# Fitting a nanobody to a DNA repair methyltransferase

The starting design is a 121-residue nanobody modelled against methylated-DNA--protein-cysteine methyltransferase from Pseudomonadota.

Starting design: QWQLVESGGGLVQAGGSLRLSCTASGFGDRILAYAWYRQTAGNEREWVAFILRSGSGTYAKSVKGRFTISRDNAKNTVYLQMNSLKPEDTAVYYCATYVYNRRRGRVEQYWGQGTPVTVSS

Target: MKDSNELHRQILEVIALIPYGKVATYGQIAKLAGIPKHARLVGYVLKHLDQESSIPWHRVINSQGKISVIRINEKGENIQKQLLADEGIYVLNNKINLKVFSWIP

Backbone model:
Amino acid sequence: MKDSNELHRQILEVIALIPYGKVATYGQIAKLAGIPKHARLVGYVLKHLDQESSIPWHRVINSQGKISVIRINEKGENIQKQLLADEGIYVLNNKINLKVFSWIP
Amino acid sequence: QWQLVESGGGLVQAGGSLRLSCTASGFGDRILAYAWYRQTAGNEREWVAFILRSGSGTYAKSVKGRFTISRDNAKNTVYLQMNSLKPEDTAVYYCATYVYNRRRGRVEQYWGQGTPVTVSS
Repeated sequence: MKDSNELHRQILEVIALIPYGKVATYGQIAKLAGIPKHARLVGYVLKHLDQESSIPWHRVINSQGKISVIRINEKGENIQKQLLADEGIYVLNNKINLKVFSWIP
Repeated sequence: QWQLVESGGGLVQAGGSLRLSCTASGFGDRILAYAWYRQTAGNEREWVAFILRSGSGTYAKSVKGRFTISRDNAKNTVYLQMNSLKPEDTAVYYCATYVYNRRRGRVEQYWGQGTPVTVSS
């Protein structure tokens, strides 16, 4: 009986829980939010975040350990990569070593 | 100084039940969520169950319908009721908390020491 606003809020609550210095996949977030077959909704929620949001969207990556190439600053630099680097999470060739940086589970 | 104290593990026959508890202290009222994980020798930790502050719980497929997570926010305690136990449930079970750290402005994860559970056939 959950409406879409409640699901969006729960997705955001789970994303907010990703610890500093760790990453999680879209599928992992969906699983923890109780909708394991709806990882695309996680992507939808993140796509529609306010630009001023404090949600750590940068800690969400795909199942192959790859970051998004969409958010680029004025200098042509990937914003997600910069935010992850600030936390000590190294991105090499657009990919993160999930064995090192994955949030447990 | 924070603490996570797990209890309730032990040896049980297949088909039996155990109730795990984990009491958190030293975090104030900043605990946002609890989780239970388990680990067998030579394997990575496996998520078991997760509960939000609202009391909304979610479960790994392998335990859904058999395990129930609950929390008592006044006591800063999370529980895992494990019913219909199978030998495959044998593992060390870990409590985890997710806490907002106001000074660092971020959510941080803390782990208990684990409580062993053995399910004999």

Numbering runs sequentially along each chain, without an antibody scheme. All three binding loops (CDRs) meet the target's helical L17, through binder L32, A33, F50, Y98 and V107. Framework residues Y37 and W47 rest against target P105. Every structure and binding outcome here is computed, not measured.

## Candidate 1: A to I at position 33, S to H at 56, T to I at 58

Binder A33 touches target L17, S56 grazes K2 and Q10, and T58 hydrogen-bonds to the target's L32 backbone. Do these substitutions tighten or loosen the modelled complex?

Result: They loosen it. No reliable pose emerges, so crowding by bulkier side chains is only a guess.

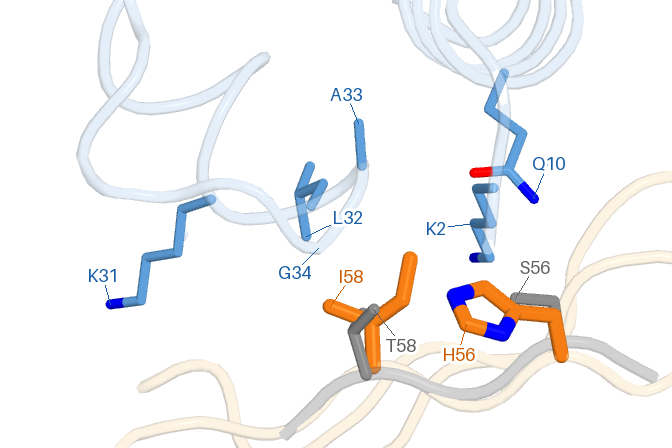
T to I at 58 and S to H at 56 on the earlier pose, with old side chains gray, new ones orange and target residues, including Q10 and L32, blue. Throughout, dashed lines are the polar contacts of just the one model drawn; the description keeps to bonds found in a majority of the models.

## Candidate 2: Y to F at position 98, R to E at 106, Q to W at 109

In CDR3, Y98 contacts target L17 and W103, R106 contacts Y20, and Q109 brushes W103 and I104. Is this change neutral for binding?

Result: Yes, it is predicted to be about neutral. E106 gains a salt bridge to target R59 and W109 packs against P19, W103 and I104, but F98 loses L17, possibly offsetting those gains.

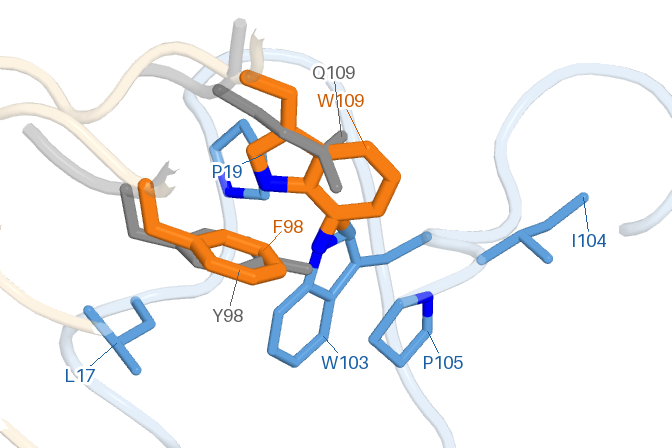
Y to F at 98 and Q to W at 109, near target L17, P19 and W103.

## Candidate 3: F to V at position 50, L to Y at 52, R to W at 106

Binder F50 covers target L17 and L32, L52 skims Q10, E13 and L17, and R106 meets Y20. Do these substitutions improve binding, or are they a liability?

Result: They are a predicted liability, with no dependable pose. Valine may leave a gap where the ring covers two leucines.

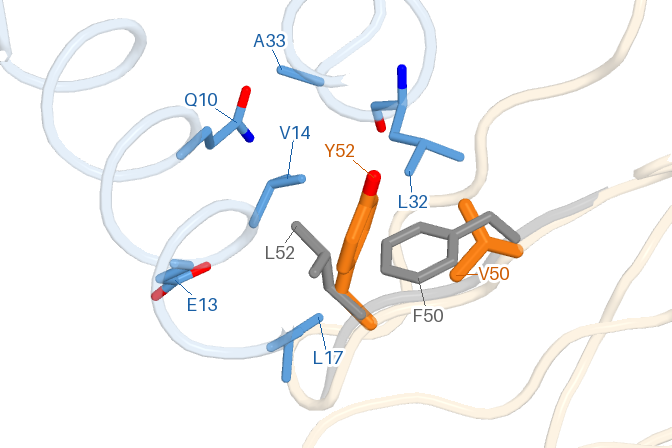
L to Y at 52 and F to V at 50, overlaid near target E13, L17 and L32.

## Candidate 4: A to F at position 33, L to S at 52, Y to W at 98

Binder A33 and Y98 touch target L17, which L52 just reaches. Would these substitutions be expected to raise or lower binding?

Result: Lower it, most likely. The pose is uncertain, though two enlarged side chains may compete for room around L17.

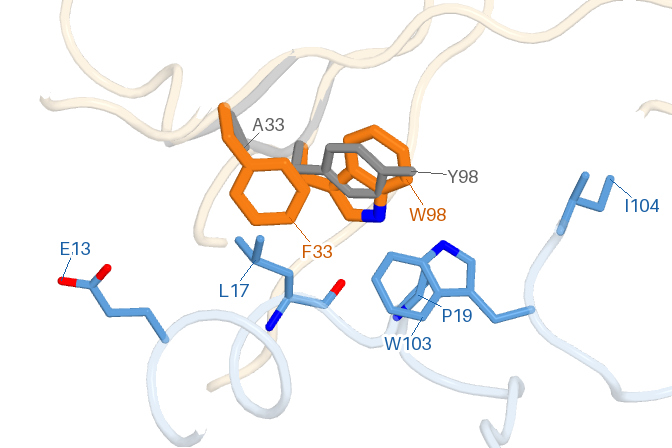
Y to W at 98 and A to F at 33, overlaid near target L17 and W103.

## Candidate 5: A to I at position 33, T to W at 58, V to I at 107

Binder A33 and V107 contact target L17, while T58 lies against target L32 and G34. Does the modelled complex tighten or loosen?

Result: It probably loosens. All three substitutions add bulk, but no trustworthy pose shows which matters.

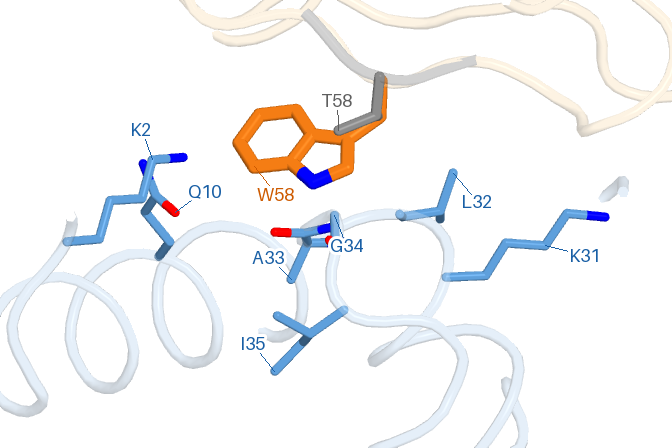
T to W at 58, overlaid near target L32 and G34.

## Candidate 6: L to V at position 32

Binder L32, in CDR1, leans on target L17. Is shortening it neutral for binding?

Result: No, it is predicted to be detrimental, and the pose becomes uncertain. Valine is still hydrophobic, so leucine's reach or shape probably matters.

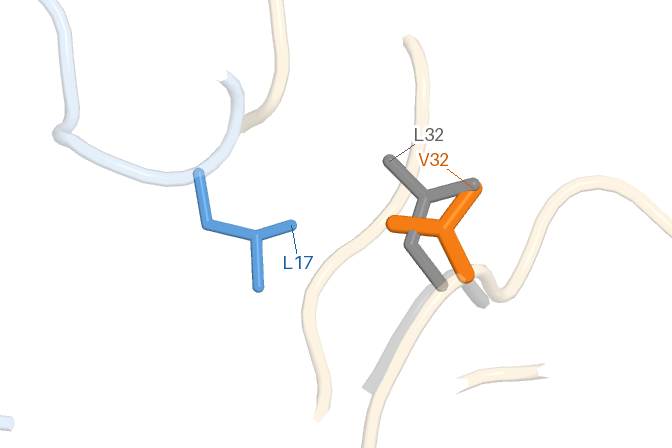
L to V at 32, beside target L17.

## Candidate 7: T to S at position 58

In CDR2, T58 hydrogen-bonds to the target's L32 backbone and touches L32 and G34. Does serine improve binding, or is it a liability?

Result: It improves predicted binding and gives the best design so far. S58 keeps the hydrogen bond and L32 packing but leaves G34, suggesting that the hydroxyl is useful while threonine's methyl fits awkwardly.

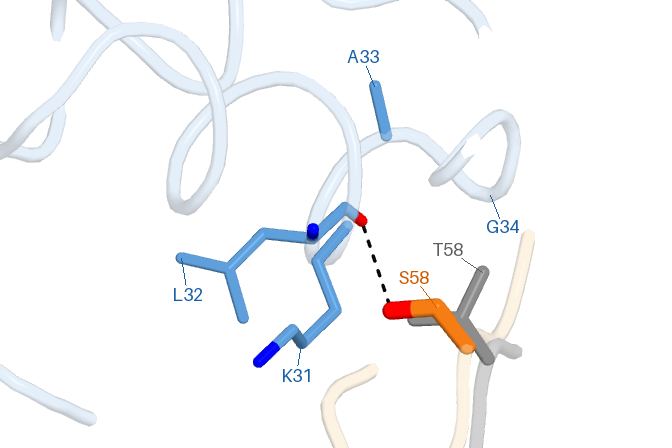
T to S at 58, beside target K31 through G34.

## Candidate 8: G to P at position 57

Binder G57, in CDR2, has no lasting target contact. Relative to the best design so far, would proline be expected to raise or lower binding?

Result: Neither; binding likely stays about the same, and glycine is retained. Proline adds no steady contact, though the loop apparently tolerates its rigidity.

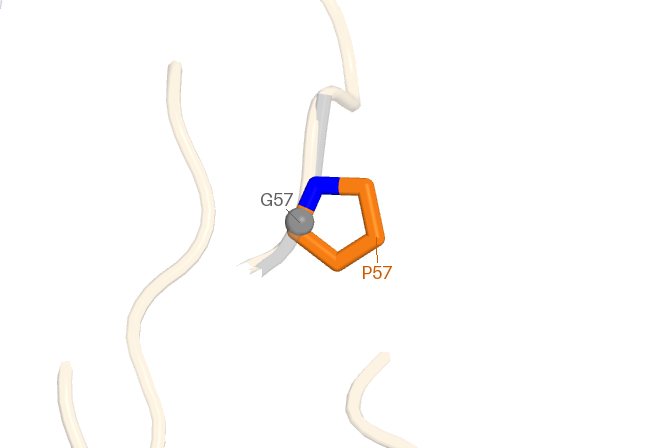
G to P at 57, with no target residue close enough to draw.

## Candidate 9: S to R at position 54, V to P at 107, E to D at 108

S54 in CDR2 grazes target Q10 and E13. In CDR3, V107 touches target L17 and E108 has no steady partner. Does the modelled complex tighten or loosen?

Result: It tightens, and all three substitutions carry forward. R54 packs against target R9 despite their like charges and hydrogen-bonds to it through its own backbone. P107 keeps L17, D108 stays free, and binder Y37 bonds to the target's P105 backbone. These gains may outweigh the loss of binder A33's packing and the hydrogen bonds from S56 and S58.

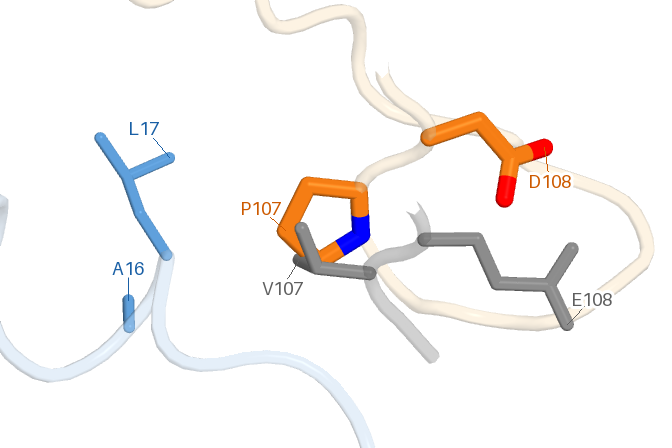
V to P at 107 and E to D at 108, with target A16 and L17.

## Candidate 10: S to G at position 56, G to P at 57, Y to F at 98

Binder S56 brushes target K2 and Q10, G57 now skims G34, and Y98 contacts L17 and W103. Is this change neutral for binding?

Result: No, it is predicted to be beneficial, making this the best design so far. F98 packs against target L17 and P105, while G56 and P57 touch only lightly. R54 gains a backbone hydrogen bond to target Q10 and Y100 reaches A16, although L52 leaves E13. The glycine-proline pair may reshape CDR2, but its effect is not isolated.

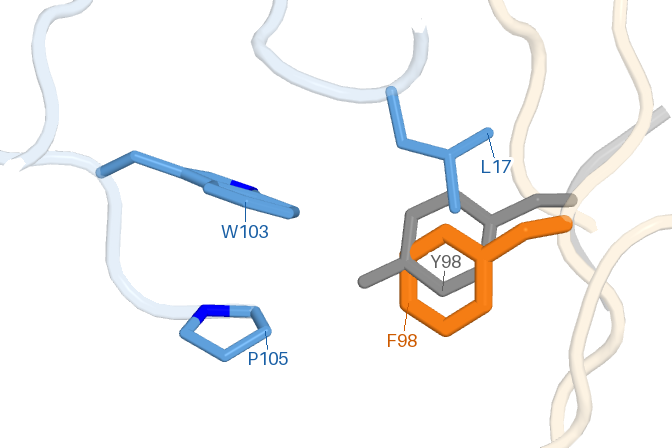
Y to F at 98, among target L17, W103 and P105.

## Candidate 11: R to S at position 54, G to S at 56, P to V at 107

Binder R54 bonds to target R9 and Q10 and forms a salt bridge with E13. G56 barely reaches the target, and P107 meets its L17. Do these reversions improve binding, or are they a liability?

Result: They are a large predicted liability. S54 and S56 hydrogen-bond to target E13 and Q10 respectively, but the pose shifts and bonds to K31 and P105 disappear. The new bonds apparently cannot replace the salt bridge and the earlier seating.

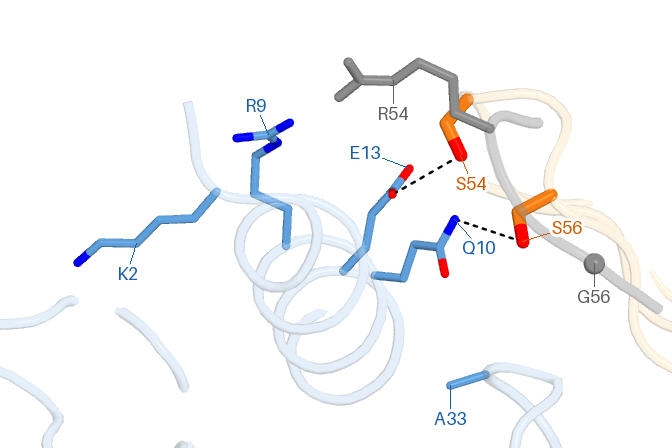
R to S at 54 and G to S at 56, near target R9, Q10 and E13.

## Candidate 12: F to L at position 50, P to S at 57, Y to Q at 59

Binder F50 spans target L17 and L32, P57 grazes G34, and Y59's backbone bonds to K31. Should these substitutions raise or lower predicted binding?

Result: Lower it sharply, most likely. L50 reaches only L17, S57 and Q59 merely brush the target, and W47 and S58 lose target K31. Weaker coverage of that helix may explain the drop.

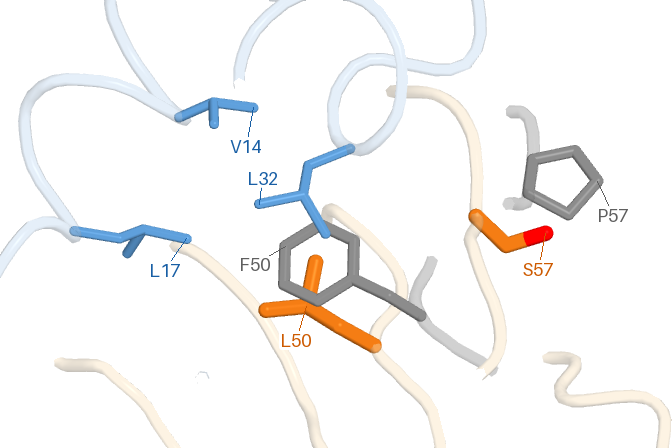
F to L at 50 and P to S at 57, with target V14, L17 and L32.

## Candidate 13: R to V at position 106

R106 in CDR3 now lacks a steady target contact. Does valine tighten or loosen the modelled complex?

Result: It loosens it. V106 also has no steady partner, but binder Y100 loses target A16, suggesting an indirect effect on loop shape.

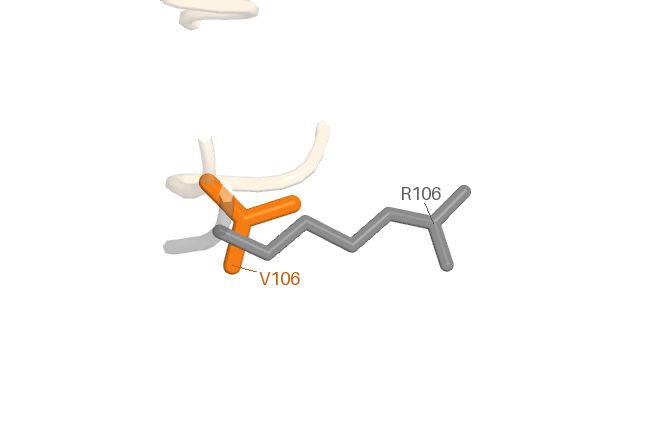
R to V at 106, with no target residue close enough to draw.

## Candidate 14: R to S at position 54, S to T at 58, F to Y at 98

Binder R54 engages target R9, Q10 and E13, S58 touches K31, and F98 contacts L17 and P105. Are these reversions neutral for binding?

Result: No, they are predicted to be highly detrimental, leaving no reliable pose. Losing the salt bridge may contribute, as in candidate 11.

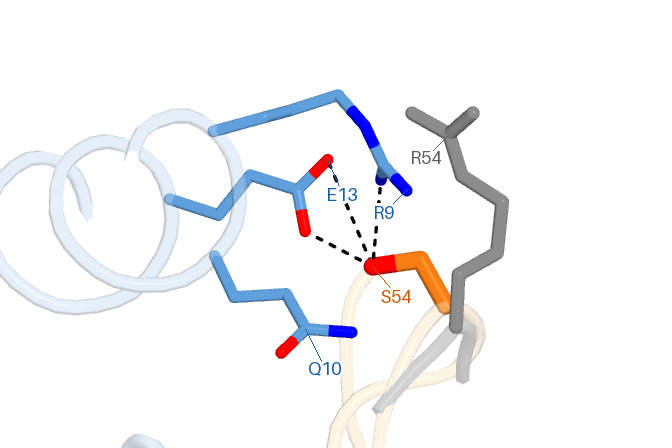
R to S at 54, near target R9, Q10 and E13.

## Candidate 15: L to F at position 52, G to R at 56, F to Y at 98

Binder L52 rests on target Q10 and V14, G56 skims K2, L32 and G34, and F98 meets L17 and P105. Is this change an improvement or a liability?

Result: It is a major predicted liability. With the pose unresolved, crowding in CDR2 and a hydroxyl amid hydrophobic residues are only possible reasons.

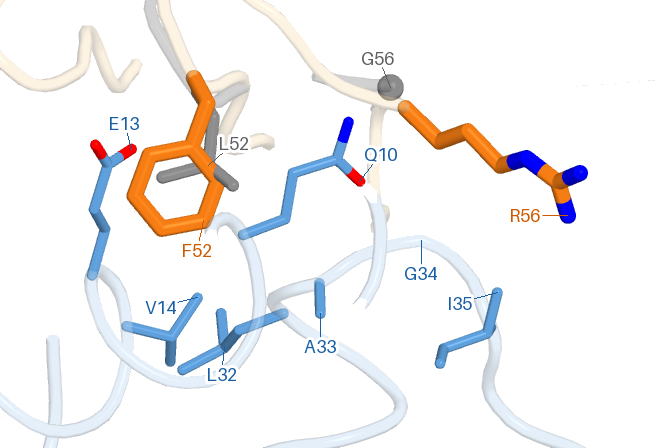
L to F at 52 and G to R at 56, near target Q10, V14 and L32.

## Candidate 16: P to N at position 57

Binder P57 only grazes target G34. Would asparagine be expected to raise or lower binding?

Result: Lower it, most likely. N57 brushes target K31 and G34, while R54 loses its Q10 bond and F98 loses P105. Proline may brace this version of the loop, although it is neutral in candidate 8's setting.

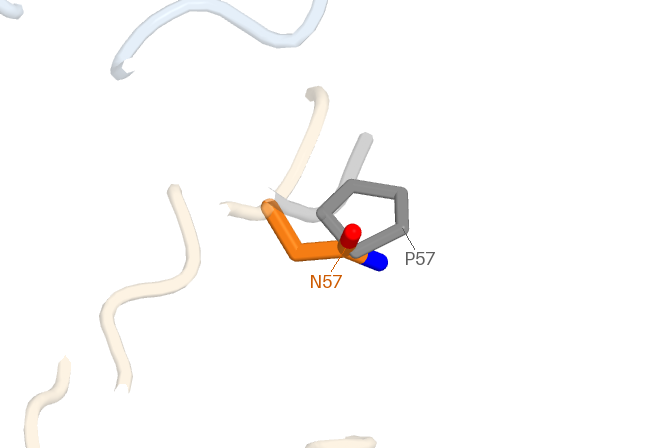
P to N at 57, with no target residue close enough to draw.

## Candidate 17: L to Y at position 32, G to Y at 56, S to Q at 58

Binder L32 contacts target L17, G56 lightly meets K2, L32 and G34, and S58 touches K31. Does the modelled complex tighten or loosen?

Result: It loosens greatly, and no convincing pose remains. Three larger side chains may be more than the interface can accommodate.

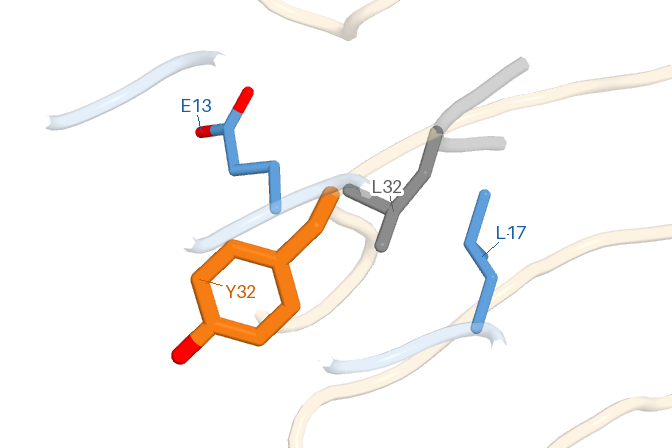
L to Y at 32, near target E13 and L17.

## Candidate 18: L to Q at position 32, S to F at 58, Y to A at 59

Binder L32 touches target L17, while S58 and Y59 engage target K31. Is this change neutral for binding?

Result: No, it is predicted to be detrimental. F58 packs against target K31 and L32, but polar Q32 scarcely reaches L17, and A59 and W47 lose K31. These losses probably outweigh the new packing.

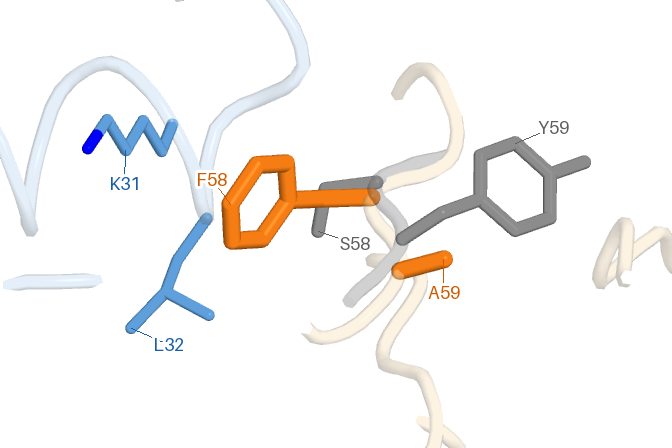
S to F at 58 and Y to A at 59, beside target K31 and L32.

## What this target wants from a binder

Candidate 10 is the best overall, with a confidently modelled interface and far better predicted binding than the start. Its new residues are R54, G56, P57, S58, F98, P107 and D108.

Final design: QWQLVESGGGLVQAGGSLRLSCTASGFGDRILAYAWYRQTAGNEREWVAFILRRGGPSYAKSVKGRFTISRDNAKNTVYLQMNSLKPEDTAVYYCATFVYNRRRGRPDQYWGQGTPVTVSS

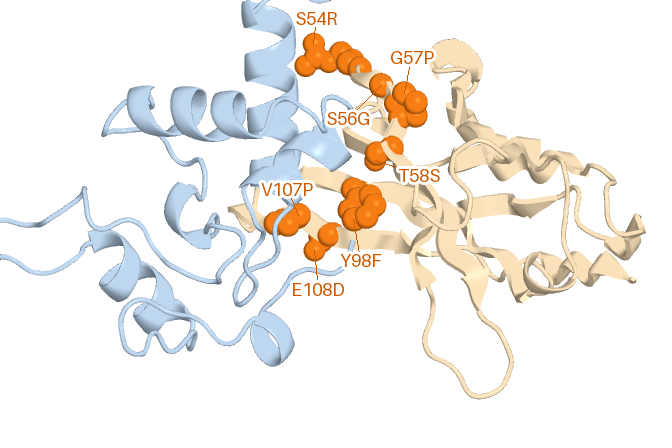
The final complex, with target pale blue, binder pale orange and side chains that differ from the start as orange spheres.

The predictions favor a hydrophobic cluster around target L17, formed by binder L32, F50, F98 and P107. Beside it, aromatic Y37 and W47 cover target P105, Y100 meets A16, and L52 rests on Q10 and V14.

In CDR2, they favor a long, positive residue at 54 within reach of target E13, a compact glycine-proline-serine stretch at 56 to 58, and Y59 with its backbone bonded to target K31. Only serine at 58 improves the design as a lone substitution; the other gains come in groups.

The predictions disfavor shortening binder L32, replacing P57 with asparagine, or replacing R106 with valine, so even residues with little contact deserve care. Combinations that shrink F50 or add bulk at binder positions 33, 52, 56 or 58 also fare worse, though no single substitution can be blamed.